# Designing a nanobody against heat shock protein 15

The surface this nanobody covers on heat shock protein 15, from Pseudomonadota, combines helix and loop, with small polar and hydrophobic side chains lying beside charged ones. Every structure and binding effect described here, however plausible, is a prediction and not a measurement.

Target sequence: MEKNDGVRLDRWLWSARFFKTRQNAADAVRSGRVLINEQRTKPAKTVRTGDKLQIRKAAFRYLIEVTVLTEKRVGPAIAASLYRESDESLQARRTLQEQMKAQRSSTRIQKGRPSKRDRRLIERLHGRGH

Starting nanobody: EVQLVESGGGLVQAGGSLRLSCAASGSNIRINNMRWYRQAPGKQRELVASIWYDGGTNYVDSVKGRFTISRDNAENTLYLQMNSLKPEDTAVYYCWDLDVSAGLTDYWGQGTQVTVSS

A model of the two together, with the target as the first chain:
Amino acid sequence: MEKNDGVRLDRWLWSARFFKTRQNAADAVRSGRVLINEQRTKPAKTVRTGDKLQIRKAAFRYLIEVTVLTEKRVGPAIAASLYRESDESLQARRTLQEQMKAQRSSTRIQKGRPSKRDRRLIERLHGRGH
Amino acid sequence: EVQLVESGGGLVQAGGSLRLSCAASGSNIRINNMRWYRQAPGKQRELVASIWYDGGTNYVDSVKGRFTISRDNAENTLYLQMNSLKPEDTAVYYCWDLDVSAGLTDYWGQGTQVTVSS
Repeated sequence: MEKNDGVRLDRWLWSARFFKTRQNAADAVRSGRVLINEQRTKPAKTVRTGDKLQIRKAAFRYLIEVTVLTEKRVGPAIAASLYRESDESLQARRTLQEQMKAQRSSTRIQKGRPSKRDRRLIERLHGRGH
Repeated sequence: EVQLVESGGGLVQAGGSLRLSCAASGSNIRINNMRWYRQAPGKQRELVASIWYDGGTNYVDSVKGRFTISRDNAENTLYLQMNSLKPEDTAVYYCWDLDVSAGLTDYWGQGTQVTVSS
């Protein structure tokens, strides 16, 4: 159990269920898909409560503040309590989800070839994972 | 063992106010993230308001400006002040506590009924 020194960023991201494995979290950090306090960083960076993270996960962007530290991978309901997502981030994700749902329905009805735009939207759906 | 006991619900006319309380025992709420949820008949339980470890708060859009979440650390009690109540606020309201000191276990209260008549 981490006491009051913080938790590794890759471990915390895994614990909070942003990534399925710790290795996936580390890869995301190294590739710049995770920023801490608006800066690129390394997987071993110590995270503390109050740190702000920008996490790119497929088509979605999460702007969050760390509120609880843990090294345990918790269930989905508790995971959402480990951080505070900004209203801007929530609204942007909801809007994108609704656009993807509407686009999927429109694409399903049309019998022609999907447009380049529809294809890119479908590809973004690939990365919304759990 | 953590127990959460809600009170303060009742029947009120639209436009009225109620203050819900959630008395906690066995958990020091000062350092926890806490929430109010509600569940209307035939609907899923939904988040209403959150209060974070640092005292910051968040609300769903439908209650912003009308509801205020707060806590009194000395009394170990969470509150929800509900003003300008509407019939659509009718629901069972639940207190939720994430106890960080006991291995990140969440706890629910029994719920308190709020009924807003038109």

Numbering runs sequentially along each chain, not by an antibody scheme. Each candidate carries substitutions in the nanobody and is compared with the current lead, initially the starting design.

## The helix around target Ser81

What happens on changing asparagine 33 to leucine and leucine 98 to tyrosine? Asn33, in CDR1, hydrogen-bonds to target Thr67 and the Ser81 backbone, while Leu98, in CDR3, rests against target Ile78.

Result: Predicted affinity falls, and no reliable binding arrangement emerges. Leucine cannot make asparagine's side-chain hydrogen bonds and tyrosine may crowd the helix, so either could be responsible.

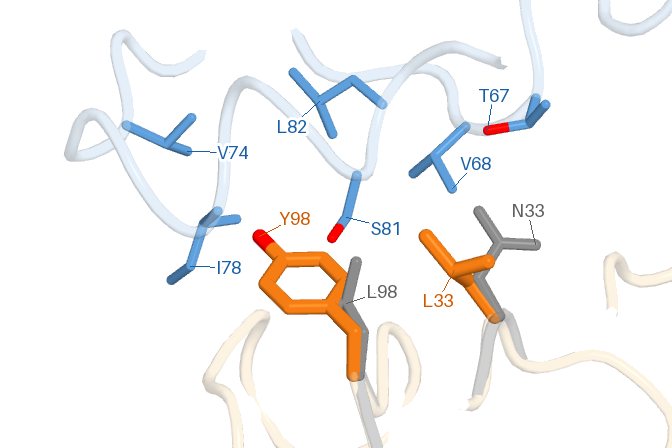
Leucine 98 to tyrosine and asparagine 33 to leucine, overlaid on the earlier pose near target Thr67, Ile78 and Ser81, with old side chains gray, new ones orange and target residues blue. These views use one predicted model apiece and draw its polar contacts as dashes; a bond that most other predictions lack is treated as absent in the text.

How does asparagine 33 to arginine fare alone, at that same link to target Thr67 and Ser81?

Result: It is expected to hurt, and the binder's placement is uncertain. Arginine can donate hydrogen bonds but is long and charged, so the site probably prefers a compact polar group.

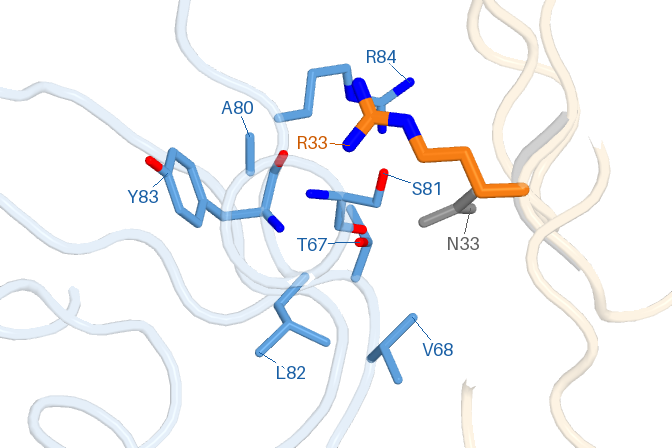
Asparagine 33 to arginine, overlaid on the earlier pose near target Thr67 and Ser81.

What about aspartate 106 to glutamate, where CDR3 lies against target Ile78?

Result: This is predicted to be advantageous, and the candidate becomes the current lead. Glu106 keeps the charge on a longer side chain but only grazes target Ala77 and Ile78, so the contacts leave the gain unexplained.

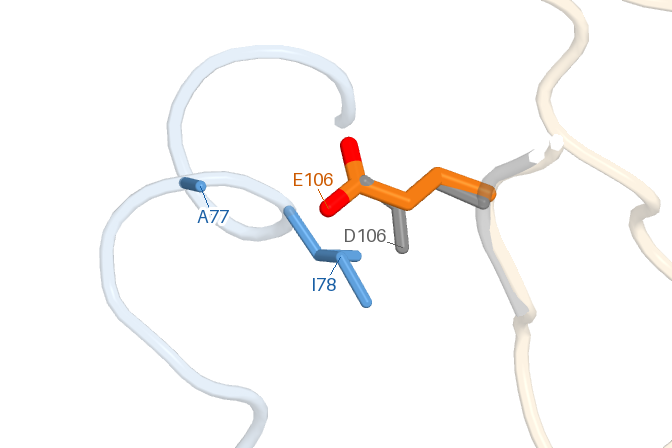
Aspartate 106 to glutamate beside target Ala77 and Ile78.

## The loops from target Thr49 to Arg84

What follows from tyrosine 53 to aspartate with glycine 56 to phenylalanine, both in CDR2? Tyr53 lies against target Thr49 and Thr67 and hydrogen-bonds to Glu65 and the Gly50 backbone. Gly56 just brushes target Arg84.

Result: Predicted binding is greatly reduced, with no dependable pose. Aspartate gives up the ring and may repel target Glu65, though the new bulk at 56 could also contribute.

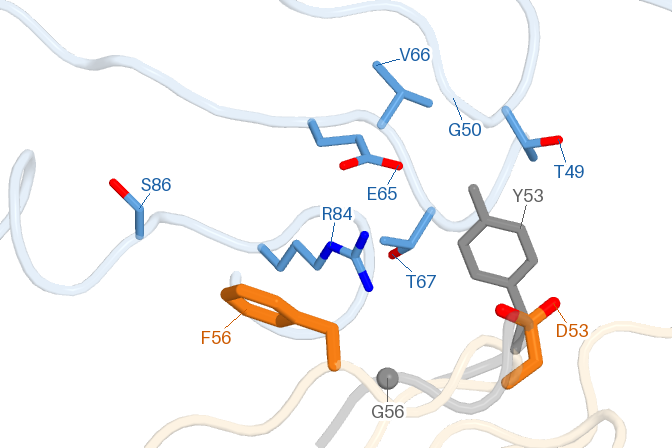
Tyrosine 53 to aspartate and glycine 56 to phenylalanine near target Thr49, Glu65, Thr67 and Arg84.

Leu104, in CDR3, sits against target Val68 and Thr70. What does leucine 104 to glutamine do?

Result: The calculation strongly disfavors it and cannot place the binder with confidence. A polar amide is probably a poor replacement for a branched hydrocarbon on this largely nonpolar patch.

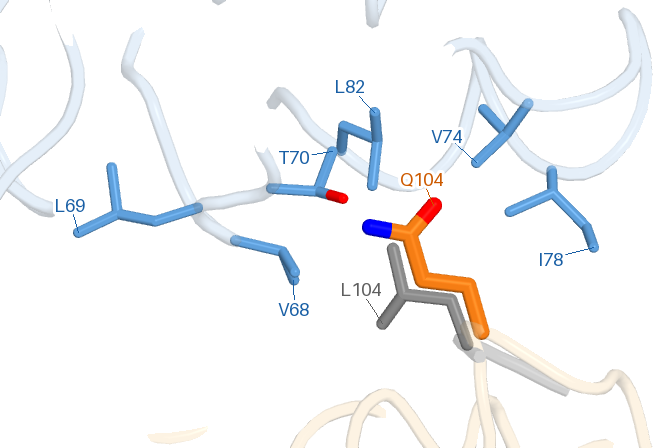
Leucine 104 to glutamine, overlaid on the earlier pose near target Val68 and Thr70.

How do asparagine 58 to arginine and valine 100 to isoleucine fare together? Asn58, in CDR2, scarcely reaches target Arg84, and Val100, in CDR3, contacts target Val68.

Result: The pair is predicted to be tolerated, with about the same affinity, and the current lead stays. Arg58 hydrogen-bonds to the target's Glu85 backbone, forms a salt bridge with Asp87 and leans on Leu90. Ile100 retains target Val68. However, binder Trp52 loses target Tyr83 and binder Tyr53 loses target Thr49, which may offset the additions.

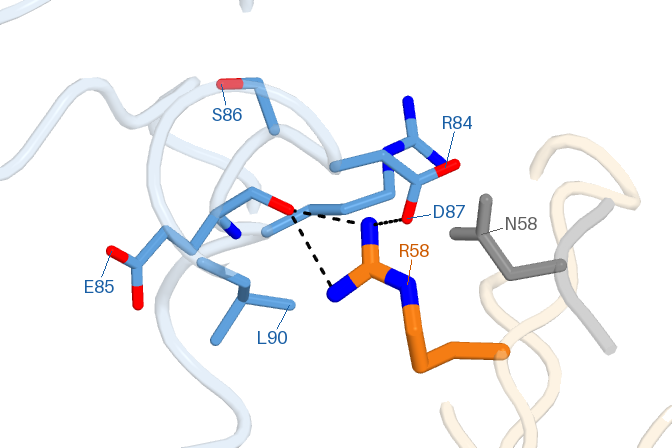
Asparagine 58 to arginine beside target Glu85, Asp87 and Leu90.

What about tyrosine 53 to lysine with glycine 56 to aspartate? These replace the ring beside target Thr67 and Glu65 and the glycine near target Arg84.

Result: Predicted affinity falls sharply, and no trustworthy pose remains. Both new charges look complementary to their target neighbors, but that may not compensate for losing tyrosine's flat surface or glycine's backbone freedom.

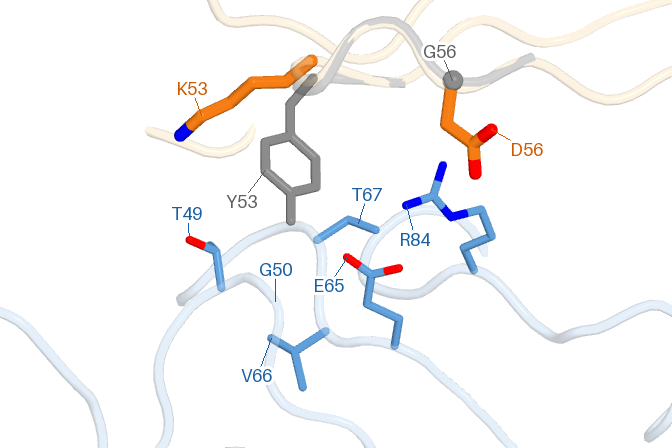
Tyrosine 53 to lysine and glycine 56 to aspartate, overlaid on the earlier pose near target Glu65, Thr67 and Arg84.

What does glycine 56 to tryptophan do alone, at the position that skims target Arg84?

Result: It is predicted to be very damaging, and the docking is unreliable. In this version of CDR2, the large ring may be hard to accommodate.

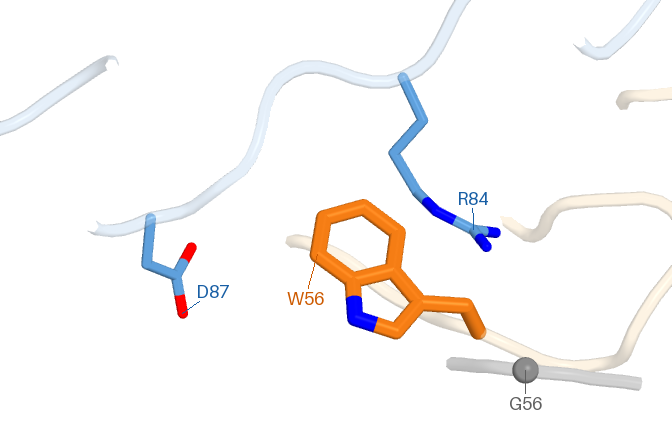
Glycine 56 to tryptophan near target Arg84 and Asp87.

How does tyrosine 53 to glutamine fare with glycine 103 to threonine? Tyr53 spans target Thr49, Gly50, Glu65 and Thr67, while Gly103, in CDR3, lightly touches target Lys72.

Result: Predicted binding is reduced. Gln53 only grazes target Thr67, and Thr103 has no lasting partner. Binder Arg35 gains a hydrogen bond to the target's Ala77 backbone, but binder Asn33 loses its bond to target Thr67 and binder Leu104 leaves target Val68. The missing ring is a plausible cause, though neither substitution is isolated.

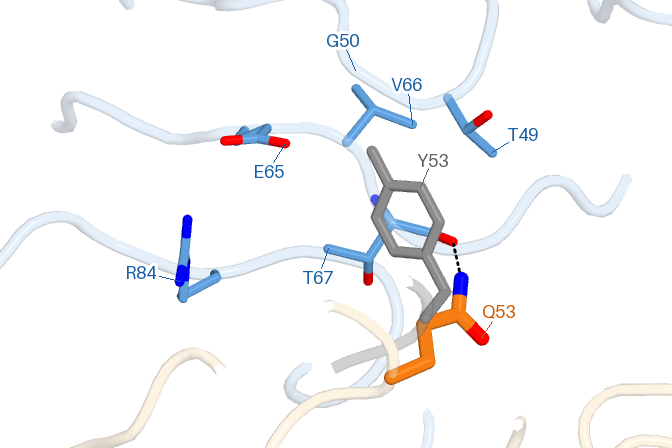
Tyrosine 53 to glutamine near target Thr49, Glu65 and Thr67.

## The stretch from target Ala80 to Asp87

What follows from arginine 35 to leucine with asparagine 58 to leucine? In the current lead, Arg35 of CDR1 just brushes target Ala80 and Ser81, and Asn58 does the same to target Arg84.

Result: The pair is expected to hurt badly and yields no convincing pose. Such light contacts hardly explain this, though both substitutions remove hydrogen-bonding groups near polar target atoms.

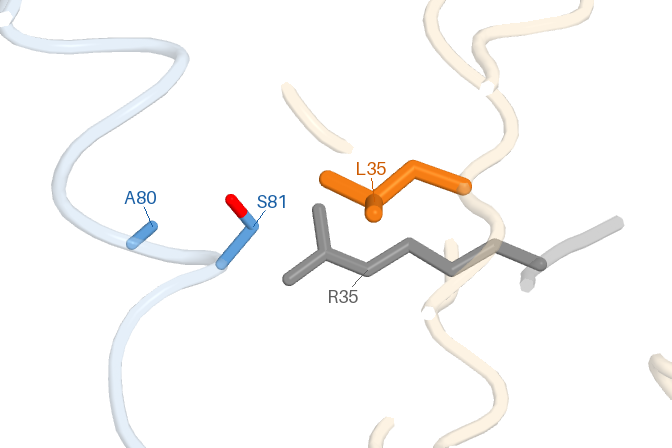
Arginine 35 to leucine beside target Ala80 and Ser81.

What about asparagine 58 to glutamine with threonine 105 to isoleucine? Asn58 is at the margin of target Arg84, and Thr105, in CDR3, has no consistent target contact.

Result: Predicted affinity rises, making this candidate the current lead. Gln58 lies against target Arg84 and hydrogen-bonds to Asp87 and the Glu85 backbone, while Ile105 stays uninvolved. The amide's longer reach is the likelier explanation, but an indirect effect of Ile105 remains possible.

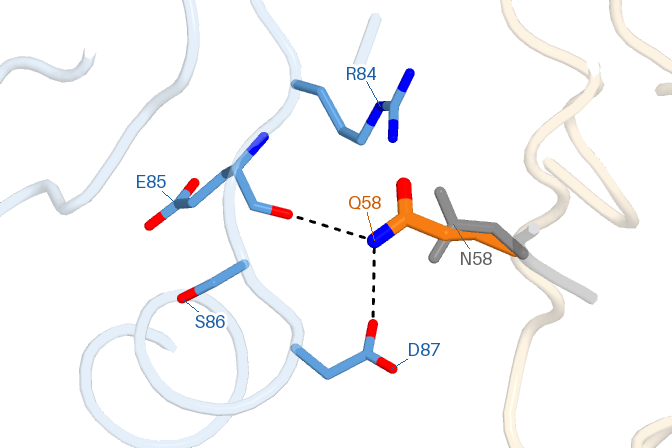
Asparagine 58 to glutamine beside target Arg84, Glu85 and Asp87.

How do arginine 30 to serine, glycine 56 to tryptophan and valine 100 to isoleucine fare together? Arg30, in CDR1, and Gly56 have no stable target partners in the current lead, and Val100 contacts target Val68.

Result: The calculation favors the combination, which becomes the current lead. Trp56 rests on target Arg84, Ile100 keeps target Val68, and Ser30 makes no regular contact. Binder Arg35 and Tyr53 gain hydrogen bonds to the target backbone at Ala77 and Thr67 respectively, and binder Leu104 reaches target Ile78. Binder Asn33, Trp52 and Tyr53 lose their earlier contacts with target Thr67, Tyr83 and Thr49 respectively.

Aromatic rings often pair well with arginine, yet Trp56 alone is predicted to be very damaging in the earlier lead. Its effect apparently depends on context, perhaps the neighboring Gln58, and no single substitution can take the credit.

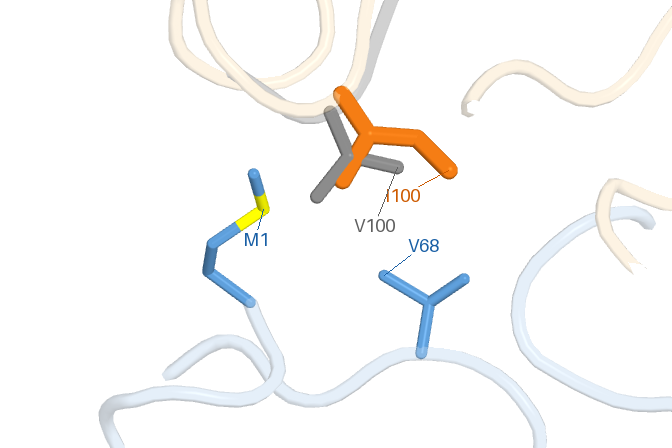
Valine 100 to isoleucine beside target Met1 and Val68.

## The patch around target Thr70 and the flanking loops

What happens with aspartate 54 to tryptophan and leucine 104 to phenylalanine? Asp54, in CDR2, forms a salt bridge with target Arg84, and Leu104 now nestles against target Thr70, Ile78 and Leu82.

Result: Predicted binding is greatly reduced, and the pose is uncertain. Tryptophan cannot form the salt bridge, and a rigid ring may fit poorly where leucine sits. Their shares cannot be separated.

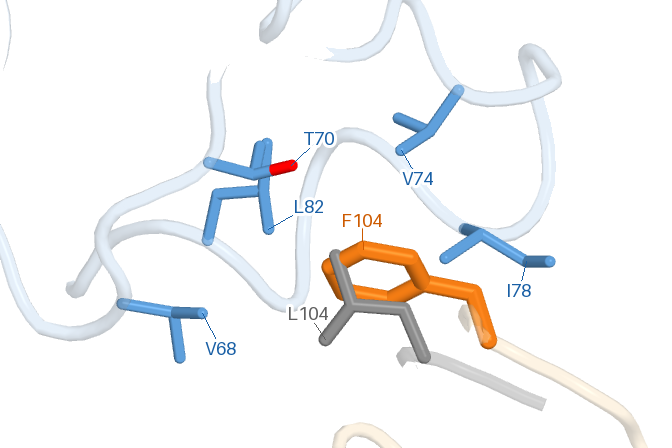
Leucine 104 to phenylalanine near target Thr70, Ile78 and Leu82.

What about glutamine 58 to histidine, tryptophan 96 to valine and leucine 104 to tyrosine? Gln58 bonds to target Glu85 and Asp87, Trp96 of CDR3 covers target Ser81, and Leu104 meets target Thr70, Ile78 and Leu82.

Result: The calculation strongly disfavors this candidate and finds no reliable arrangement. Altered hydrogen-bond geometry at 58, lost surface at 96 and excess bulk at 104 are all possible causes.

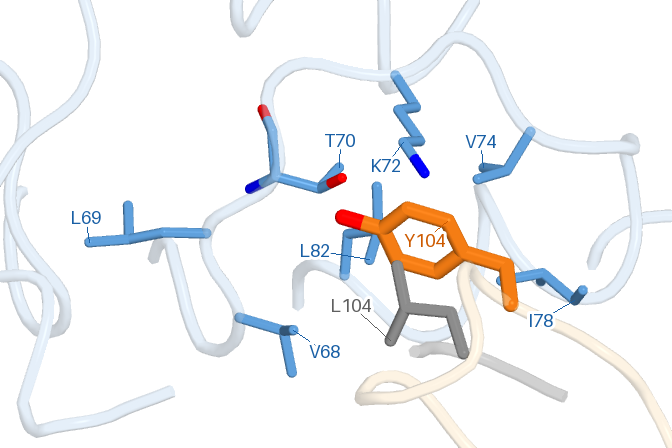
Leucine 104 to tyrosine, overlaid on the earlier pose near target Thr70, Ile78 and Leu82.

How do isoleucine 31 to methionine, serine 101 to asparagine and leucine 104 to serine fare? Ile31, in CDR1, has no persistent target contact, Ser101 of CDR3 touches target Met1, and Leu104 occupies the patch at target Thr70, Ile78 and Leu82.

Result: Predicted affinity falls steeply, without a dependable pose. Small, polar serine probably leaves that patch poorly covered, echoing glutamine at 104, although the other substitutions may contribute.

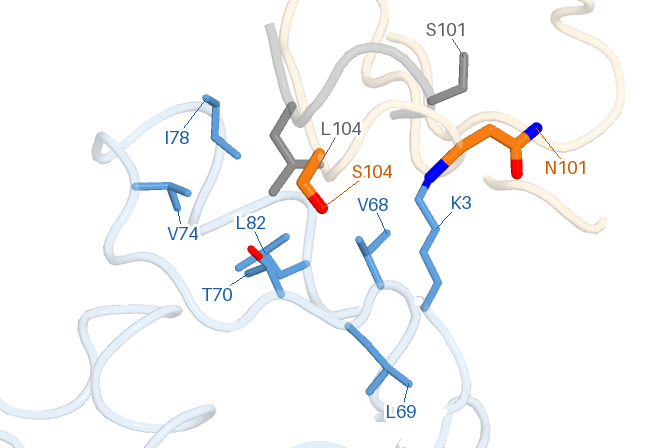
Leucine 104 to serine and serine 101 to asparagine near target Lys3, Thr70, Ile78 and Leu82.

What follows from arginine 35 to threonine with tryptophan 52 to glutamate? Arg35 hydrogen-bonds to the target's Ala77 backbone, and Trp52, in CDR2, lies across target Thr67 and Arg84.

Result: These are predicted to be very damaging, leaving the binder's position in doubt. Threonine probably cannot reach as far as arginine, and glutamate lacks tryptophan's broad face. Either loss could matter.

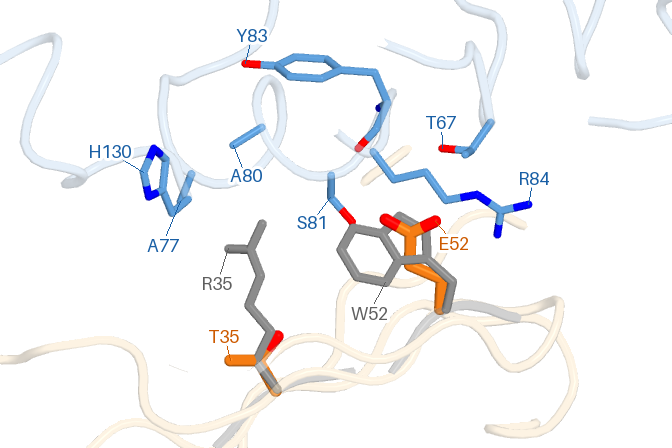
Tryptophan 52 to glutamate and arginine 35 to threonine, overlaid on the earlier pose near target Thr67, Ala77 and Arg84.

What about tyrosine 59 to asparagine in CDR2 with alanine 102 to glycine in CDR3, where neither old residue consistently touches the target?

Result: Predicted binding is improved, and this candidate becomes the current lead. Neither new residue engages the target, and binder Leu104 loses target Ile78 and Leu82, so the contacts do not explain the gain.

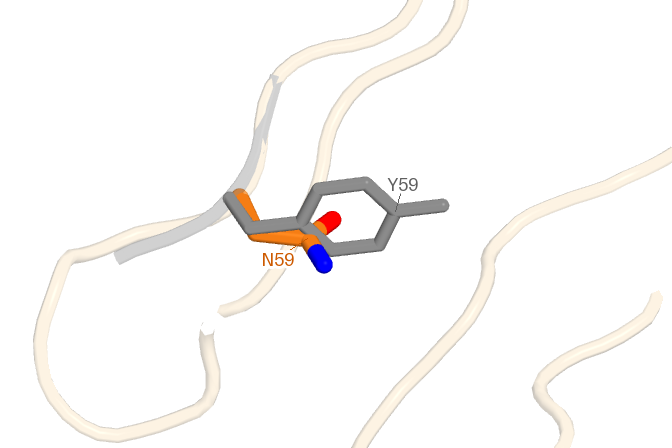
Tyrosine 59 to asparagine, with no target residue close enough to be drawn.

## What the target wants from a binder

That last candidate is the best overall, with a confidently modelled interface and far better predicted binding than the start. It carries the new residues Ser30, Trp56, Gln58, Asn59, Ile100, Gly102, Ile105 and Glu106.

Final nanobody: EVQLVESGGGLVQAGGSLRLSCAASGSNISINNMRWYRQAPGKQRELVASIWYDGWTQNVDSVKGRFTISRDNAENTLYLQMNSLKPEDTAVYYCWDLDISGGLIEYWGQGTQVTVSS

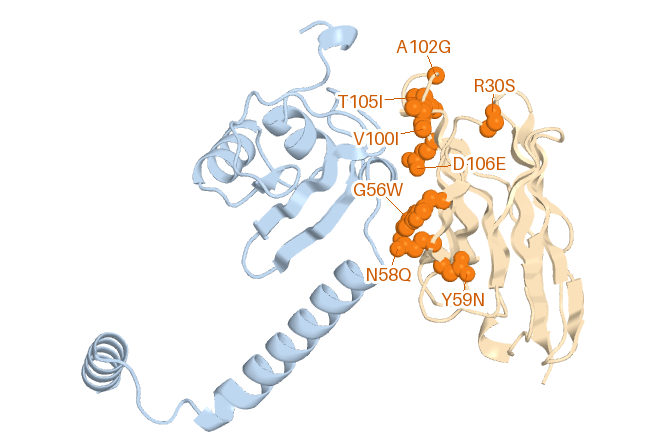
The final complex, with the target pale blue, the binder pale orange and side chains that differ from the start as orange spheres.

Along the helix, the predictions favor a compact polar side chain at 33 for target Ser81 and a long hydrogen-bond donor at 35 for the target's Ala77 backbone. Binder Trp96, Leu98 and Glu106 cover target Ile78, while the branched, nonpolar Ile100 and Leu104 meet target Val68 and Thr70.

In CDR2, they favor aromatic rings at 52 and 53 over target Thr67, an acid at 54 for target Arg84, and glutamine at 58 for target Asp87 and the Glu85 backbone. Trp56 joins Trp52 on target Arg84, but is favored only alongside other substitutions. Framework Asp61 and Lys64 add modelled salt bridges to target Arg94 and Asp87 respectively.

The clearest things to avoid, because they are tested singly, are arginine at 33, glutamine at 104 and tryptophan at 56 without its later companions. On evidence from combined substitutions, the predictions also disfavor removing the rings at 52 and 53, shortening Arg35, and placing serine or an aromatic ring at 104.